# Side-chain preferences of a minibinder against a DUF4367 domain-containing protein

The surface that the binder covers is a stretch of β-sheet, bordered by a short helical patch and by loops rich in lysine and arginine. It belongs to a DUF4367 domain-containing protein from Paenibacillaceae, and the sequence used here may represent a single domain. All structures and binding outcomes described below are computed predictions rather than measurements.

Target sequence: MFIIKTMIKSAVYCTILITSQANAAPDIPPFEKPFLDIGYKSIGEALKECETVNQRKLQLPIKLPPIQFTYHLGRCVNDNGNYNDELQIEYLHEAQGTNHYNIDVRPIEQRIDFEKSKRVREKYKLKDGSDALYFSTKKPELTGGFNILVFEKNGWQYRLSVDSRIENQVTADVLVGIADSLR

Starting minibinder, 93 residues: MEKVKEKISKYIRKVYGLPEDTPLIFRTLYDLNGIVEMEVYPVQDGKTNPDDFVFVILEGLDEGKEEFDSILVNIYDAEEELESEEYFEKEEI

Co-folded model of the target and the binder:
Amino acid sequence: MFIIKTMIKSAVYCTILITSQANAAPDIPPFEKPFLDIGYKSIGEALKECETVNQRKLQLPIKLPPIQFTYHLGRCVNDNGNYNDELQIEYLHEAQGTNHYNIDVRPIEQRIDFEKSKRVREKYKLKDGSDALYFSTKKPELTGGFNILVFEKNGWQYRLSVDSRIENQVTADVLVGIADSLR
Amino acid sequence: MEKVKEKISKYIRKVYGLPEDTPLIFRTLYDLNGIVEMEVYPVQDGKTNPDDFVFVILEGLDEGKEEFDSILVNIYDAEEELESEEYFEKEEI
């Protein structure tokens, strides 16, 4: 009776080892694939597309938030002047989901005017003398929300957005500095 | 995503009593892991009200972003208090 029980335990042990070795390889698609599948590409390519479509030069900030990103992607959305023309830029980290920063740029003719919005928490003065408006989104249970700086320059409205969970690292002053780096 | 935005545009206009040709501005806030969050602003007489918007959450988007499982639609007042919340499975839209 003891010999049979010992043999059964040894057979289970061997089965577990074989199964563990067979399942070592992960099968995870590349992080960026969902973005590429819907037309995201390099920021430089997306920028050129939006300049061509809108027949207007488009500047981007040269500074980034002081956090790490593993992907930088852009997409030009063409709505033929029908309120949703936009350059969309995503800065992402494949392992740190709160390292999320984006830039959205729309023609000034299609802007949303936040000047008198009750949502605005603070107004800042940029180096060129223009105003930048700072506010936060709703904070849904799943995502935690975003802190946003909106400003206008050279015929475009810009929105800088950062995950609100990293606001200690990416403050309003950091976003203002980024906006002042527009070139 | 354009097909998804077109579908939810018809829904938003119908449920909230907007004319069928009302332009809608979409401001995407989050788009990751099959979840999309958007603020949707109606354009009336060529103008928008930044405090008058619909907050939309889509869940279960496929990789091509042409299908979704469910939609949550929230309306907030100017003080950011929830006025209404509607949740629908795809089949109900």

In the starting model, the binder's first strand makes backbone hydrogen bonds to target N84 and R159. Its second and third strands, and the loop between them, face the target loop running from I112 to R119. Each step makes one substitution in the reference, meaning the best design so far, and is judged against it.

## The second and third strands and their loops

The first step, E37Y in the binder's second strand, leaves predicted affinity about level. The glutamate only grazes target T143, whereas the tyrosine lies against target E141 and L142. The binder also shifts, gaining a contact with target I38 and losing one with K138. The larger side chain brings no net benefit, and the starting design remains the reference.

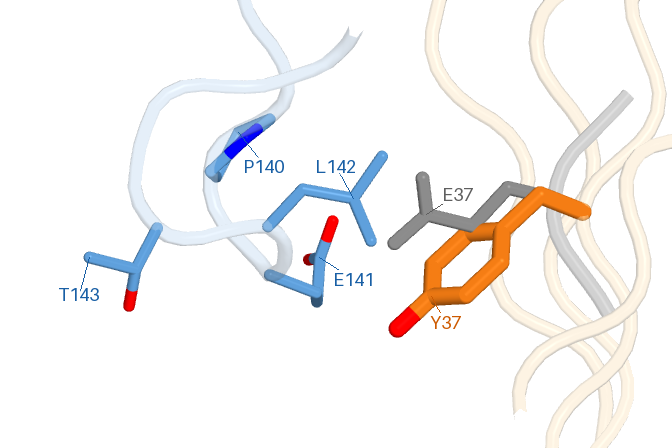
Binder substitution E37Y beside target P140, E141, L142 and T143, with the old side chain in gray, the new one in orange and target residues in blue. These views use one predicted model apiece and draw its polar contacts as dashes; only those that persist from model to model count as bonds in the text.

E59G, in the third strand, scores about the same as the reference and is not kept. Neither residue holds a steady contact with the target, which may be why removing the side chain matters little even though the binder moves.

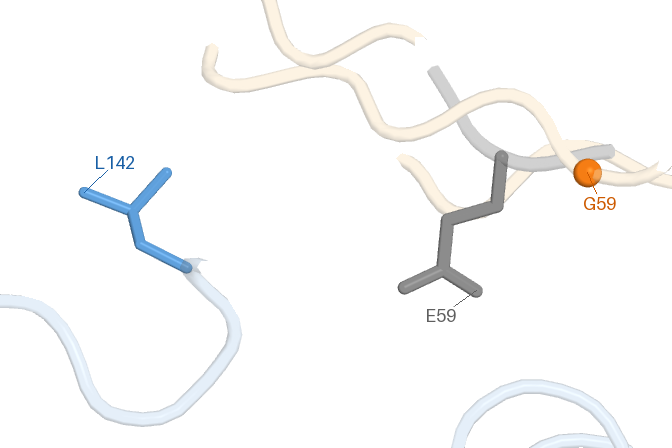
Binder substitution E59G, shown with target L142.

With P50T, in the loop before the third strand, predicted affinity falls. The proline rests against target D113, F114 and S117. Threonine keeps F114 and hydrogen-bonds to the backbone of D113, but the binder resettles, and both this position and binder D51 lose hold of S117. Proline restricts backbone motion, so it plausibly keeps this loop in a shape that fits the target.

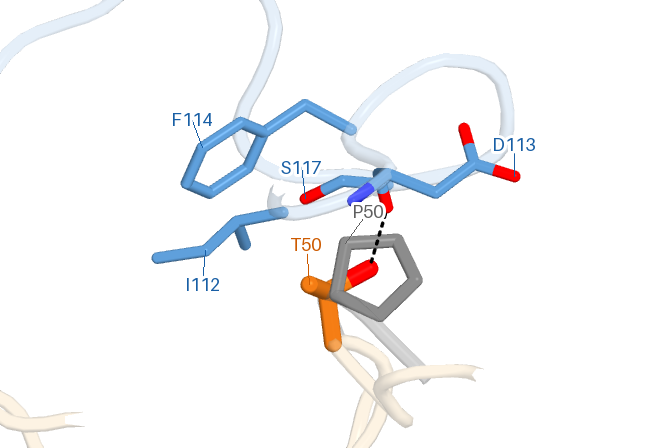
Binder substitution P50T beside target I112, D113, F114 and S117.

At the adjacent loop position, D51E underperforms in silico by a wide margin. The aspartate touches target S117 and K118, hydrogen-bonding to the former and to the backbone of the latter. Glutamate retains only the K118 contacts, and in the altered pose binder T28 loses its backbone bond to target R159. Since the charge is unchanged, the extra methylene is the likely problem.

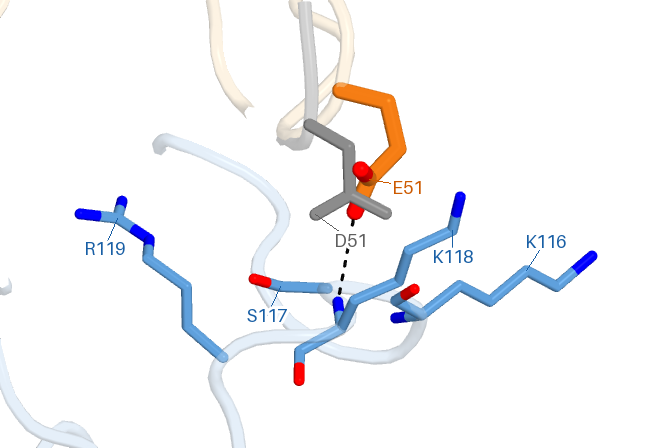
Binder substitution D51E with target K116, S117, K118 and R119.

Predicted affinity is essentially unchanged by G60E, in the loop after the third strand. The binder's placement changes, but neither glycine nor glutamate engages the target consistently. The starting design is still the reference.

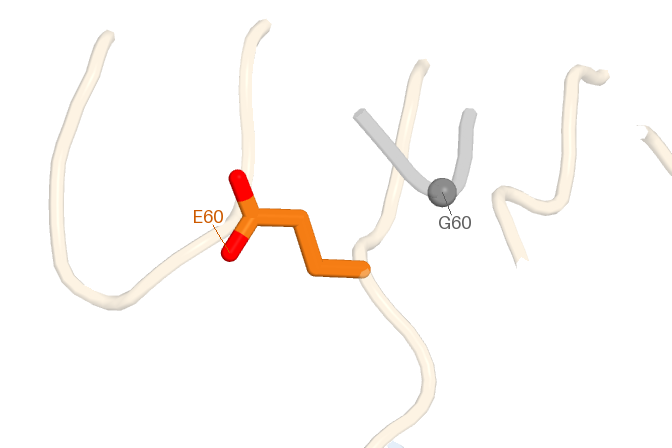
Binder substitution G60E, with no target residue near enough to be drawn.

## The binder's sheet, from the target helix to the basic loops

D31R, in the first strand, produces a large rise in predicted affinity. Where the aspartate merely brushes target F35, the arginine lies along F35 and I38 of the helix and hydrogen-bonds to Y40. As the pose adjusts, new hydrogen bonds link binder L29, E37 and P50 to target N102, T143 and R119, respectively. Arginine's long aliphatic stem and polar tip seem to suit this patch well enough to outweigh the like charge of target R75 nearby. This variant becomes the reference.

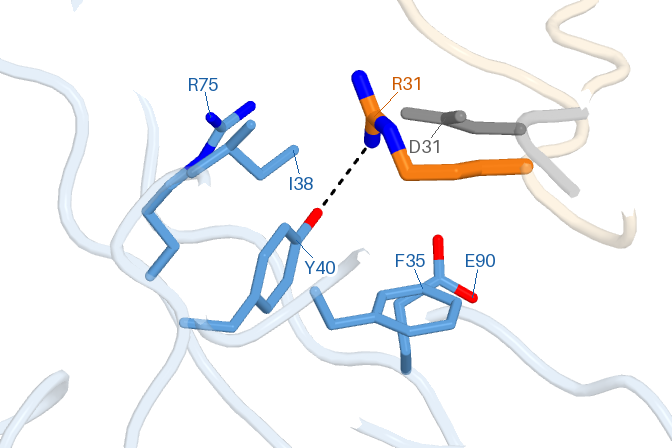
Binder substitution D31R among target F35, I38, Y40, R75 and E90.

In the second strand, E39F scores below the new reference. The glutamate forms a salt bridge with target R119 and a hydrogen bond with T137, while phenylalanine can only lean on T137. The binder shifts, and its R31 loses the bond to target Y40. This site appears to favor a charged partner for R119 over added hydrophobic surface.

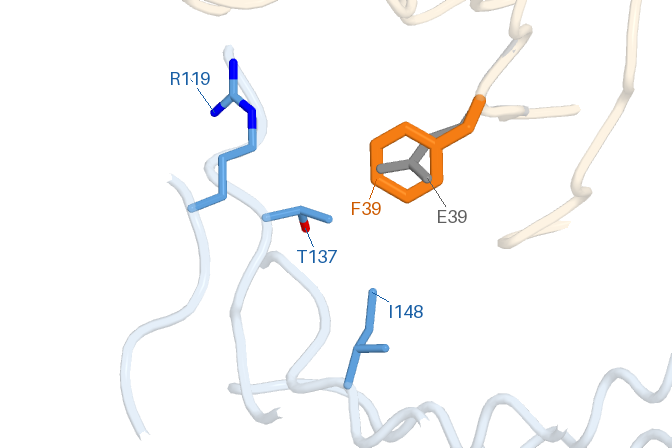
Binder substitution E39F near target R119, T137 and I148.

F55E, in the third strand, sharply decreases predicted affinity. The phenylalanine sits against target T137, K139 and L142. The variant cannot be placed on the target with confidence, so its contacts are unknown. One reasonable inference is that a carboxylate, which is costly to remove from water, replaces the ring's packing poorly.

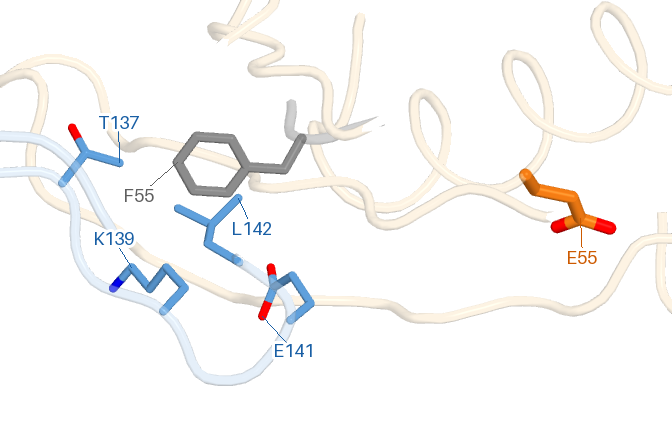
Binder substitution F55E, with the variant laid onto the earlier design's pose, beside target T137, K139, E141 and L142.

The second-strand substitution Y41T scores far below the reference. Tyrosine does two jobs here, packing against target I112 and hydrogen-bonding to R119. Threonine also carries a hydroxyl but is apparently too short for either job, and it makes no lasting contact. The binder moves as well, and its Y30 comes away from target H100 and F146.

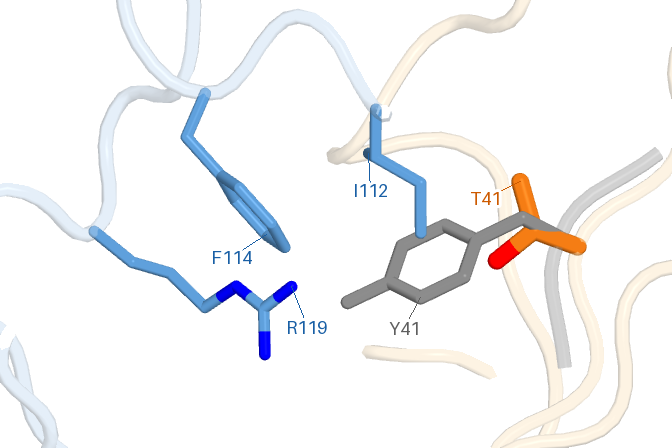
Binder substitution Y41T with target I112, F114 and R119.

Back on the first strand, R31Y underperforms in silico. The tyrosine meets target P34 and F35, but gives up arginine's contact with I38 and its hydrogen bond to Y40. The bonds from binder L29 to target N102 and from binder E37 to target T143 also disappear as the pose changes. An aromatic ring seems to replace only part of what arginine supplies, and R31 stays.

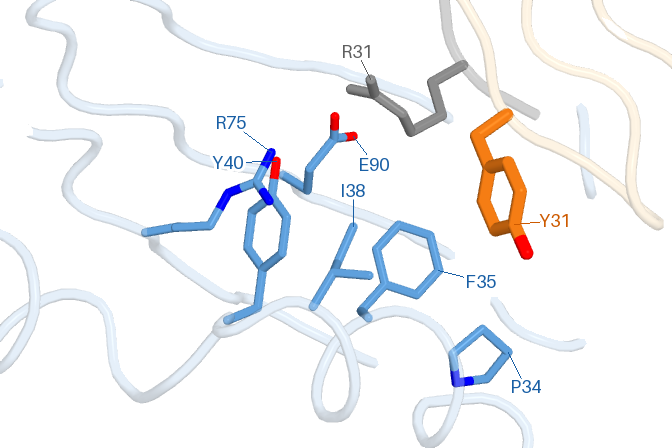
Binder substitution R31Y among target P34, F35, I38, Y40 and R75.

With I35Q, in the second strand, predicted affinity holds steady. Isoleucine makes only glancing contact with target T143, and glutamine is similarly marginal against L142. The position looks peripheral, and the substitution is not carried forward.

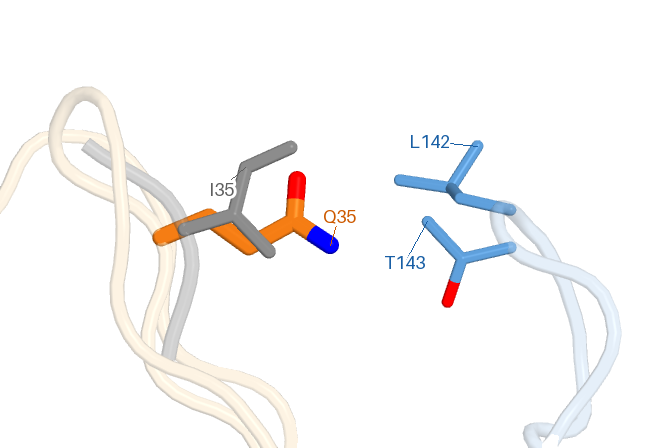
Binder substitution I35Q beside target L142 and T143.

## The helix-facing loop and the site beside target R119

G64K, in the loop following the third strand, outperforms the reference in silico. Glycine scarcely reaches target I38, whereas lysine rests against D37 on the helix. A positive side chain beside an aspartate is plausibly favorable, although the modelled contact is packing and not a salt bridge. Elsewhere, binder L29 regains target T137 and binder E37 loses its bond to the backbone of target T143. The reference now carries both D31R and G64K.

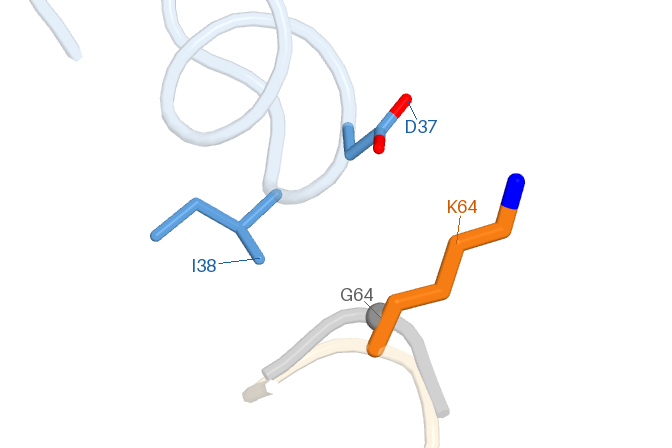
Binder substitution G64K next to target D37 and I38.

At the neighboring loop position, E63Y decreases predicted affinity. The glutamate contacts target I38, and tyrosine keeps that contact while adding P34. However, the binder is displaced, and its T28 and L29 lose their backbone bonds to target R159 and N102. The extra local packing may come at the expense of the first strand's alignment.

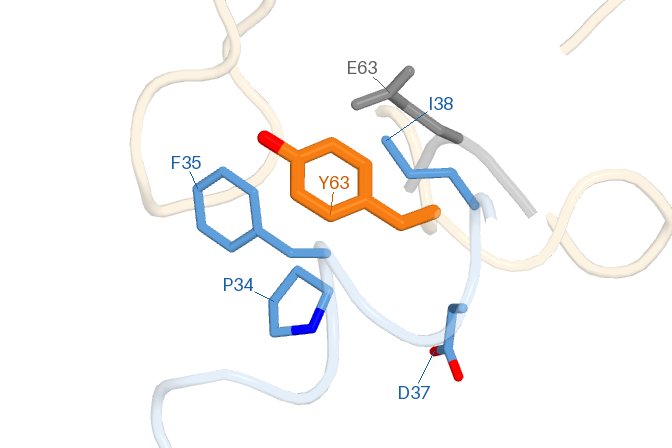
Binder substitution E63Y with target P34, F35, D37 and I38.

F53E, in the third strand, scores below the reference. The phenylalanine lies against target R119 and K138. Glutamate stays against R119 and forms salt bridges with it and K139, but it leaves K138, and in the new pose binder L29 loses its bond to target N102. Lysine and arginine have long nonpolar stems, and a ring laid on them may be worth more than exposed charge pairs.

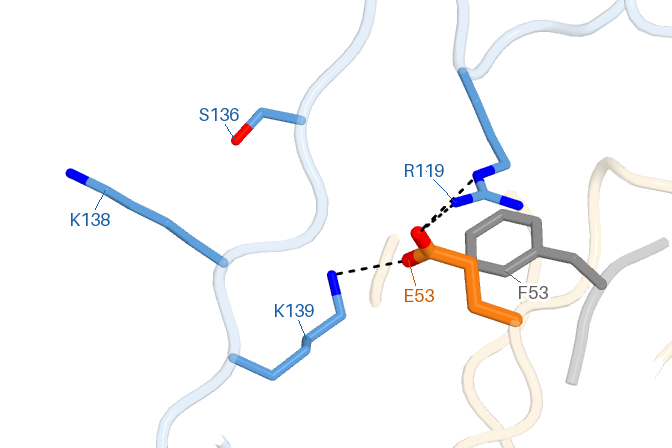
Binder substitution F53E near target R119, S136, K138 and K139.

With the loop substitution E63I, predicted affinity falls steeply. Isoleucine touches target I38 just as glutamate does, so the local contacts do not explain the result. The binder shifts, and its Y30 separates from target H100, while its D51 and F55 stop packing against target K138. Both replacements of E63 remove a negative charge and disturb the pose, suggesting an indirect role for the glutamate.

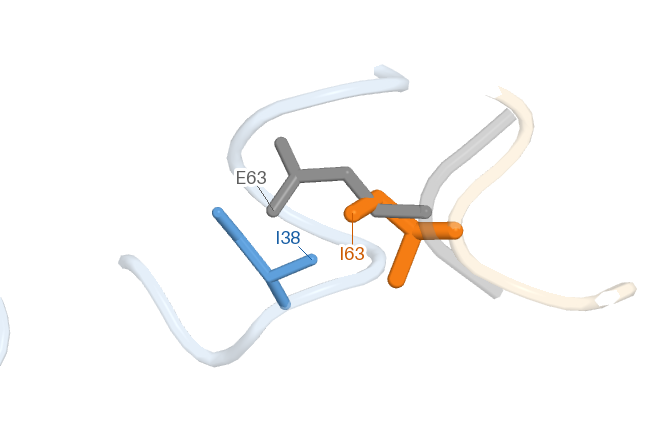
Binder substitution E63I beside target I38, with the old binder laid onto the new pose.

In the third strand, F53R greatly underperforms in silico. The arginine still touches target R119 but loses K138, and it brings a positive charge close to R119 and K139. The binder moves, breaking the backbone bonds made by its T28 and L29. Loss of the ring could account for both results at position 53, with repulsion adding to the cost here.

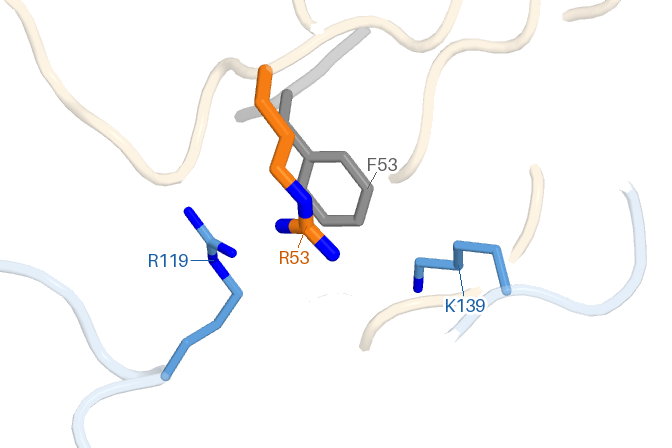
Binder substitution F53R near target R119 and K139, with the old binder laid onto the new pose.

## The first strand against the target helix

R31K scores far below the reference. Lysine preserves the positive charge, still close to target R75, and the contact with F35, but it neither packs against I38 nor bonds to Y40. Charge alone therefore seems not to be what arginine contributes. The longer reach and broad hydrogen-bonding edge of its guanidinium group are likelier explanations.

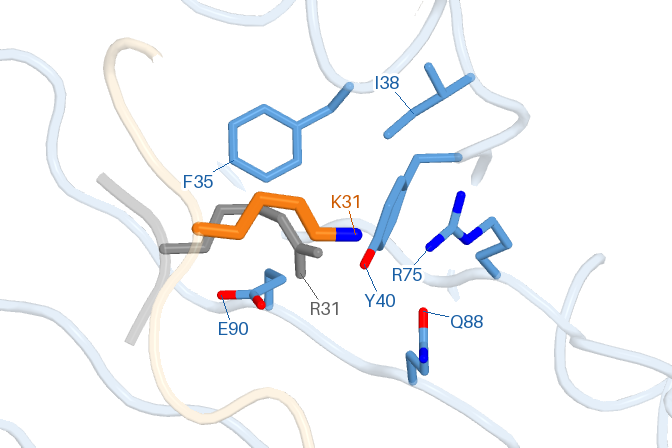
Binder substitution R31K among target F35, I38, Y40, R75, Q88 and E90.

R31I, at the same position, brings a large decrease in predicted affinity. Of arginine's partners, the short, branched side chain keeps only target F35, and binder L29 loses its bond to target N102. A new salt bridge between binder K64 and target D37 does not compensate. Like aspartate, tyrosine and lysine, isoleucine misses I38 and Y40, which supports the importance of those contacts.

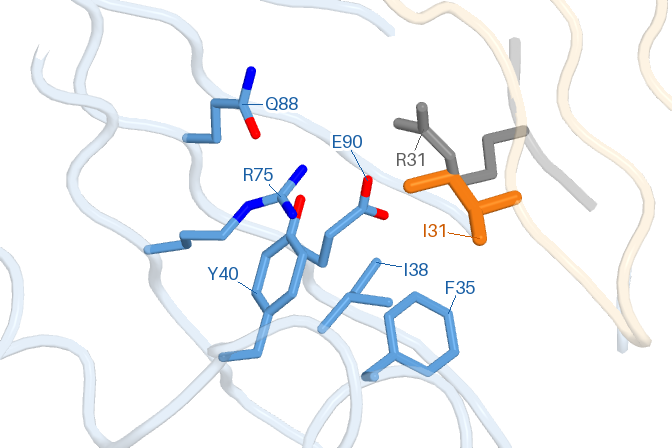
Binder substitution R31I with target F35, I38, Y40, R75, Q88 and E90.

## The interface as a whole

The best design of the series carries D31R and G64K. It scores far above the starting design, and its interface is predicted with confidence.

Final sequence: MEKVKEKISKYIRKVYGLPEDTPLIFRTLYRLNGIVEMEVYPVQDGKTNPDDFVFVILEGLDEKKEEFDSILVNIYDAEEELESEEYFEKEEI

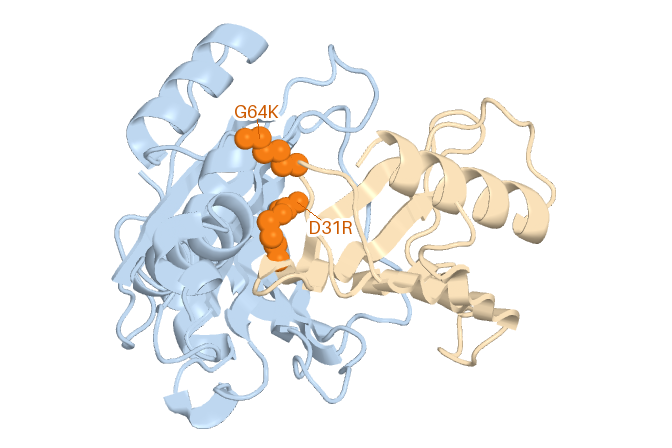
The whole final complex, with the target in pale blue, the binder in pale orange and the side chains that differ from the start as orange spheres.

The predictions favor a binder whose first strand is secured by backbone hydrogen bonds to target N84, R159 and N102. Along this strand, binder R27 pairs with target E86, and binder I25, Y30 and L32 supply packing, although none of these is varied here. At the target helix, the preferred binder residues are arginine at 31, spanning target F35, I38 and Y40, lysine at 64 beside target D37, and glutamate at 63.

Against the basic loops, the models favor a mixture of aromatic and acidic side chains. Binder Y41, E39 and F53 surround target R119 with a hydrogen bond, a salt bridge and a ring, while binder F55 covers target K138 and P140. A rigid proline at 50 and a short aspartate at 51 fit the loop around target S117. Binder positions 35, 37, 59 and 60 each tolerate the one alternative tried.

The predictions argue against replacing the aromatic residues at 41, 53 and 55 with small or charged ones, and against exchanging the glutamates at 39 and 63 for hydrophobic bulk. They also disfavor the seemingly conservative D51E and R31K, at positions where the target appears to select for the length and shape of a side chain and preserving the charge is not enough.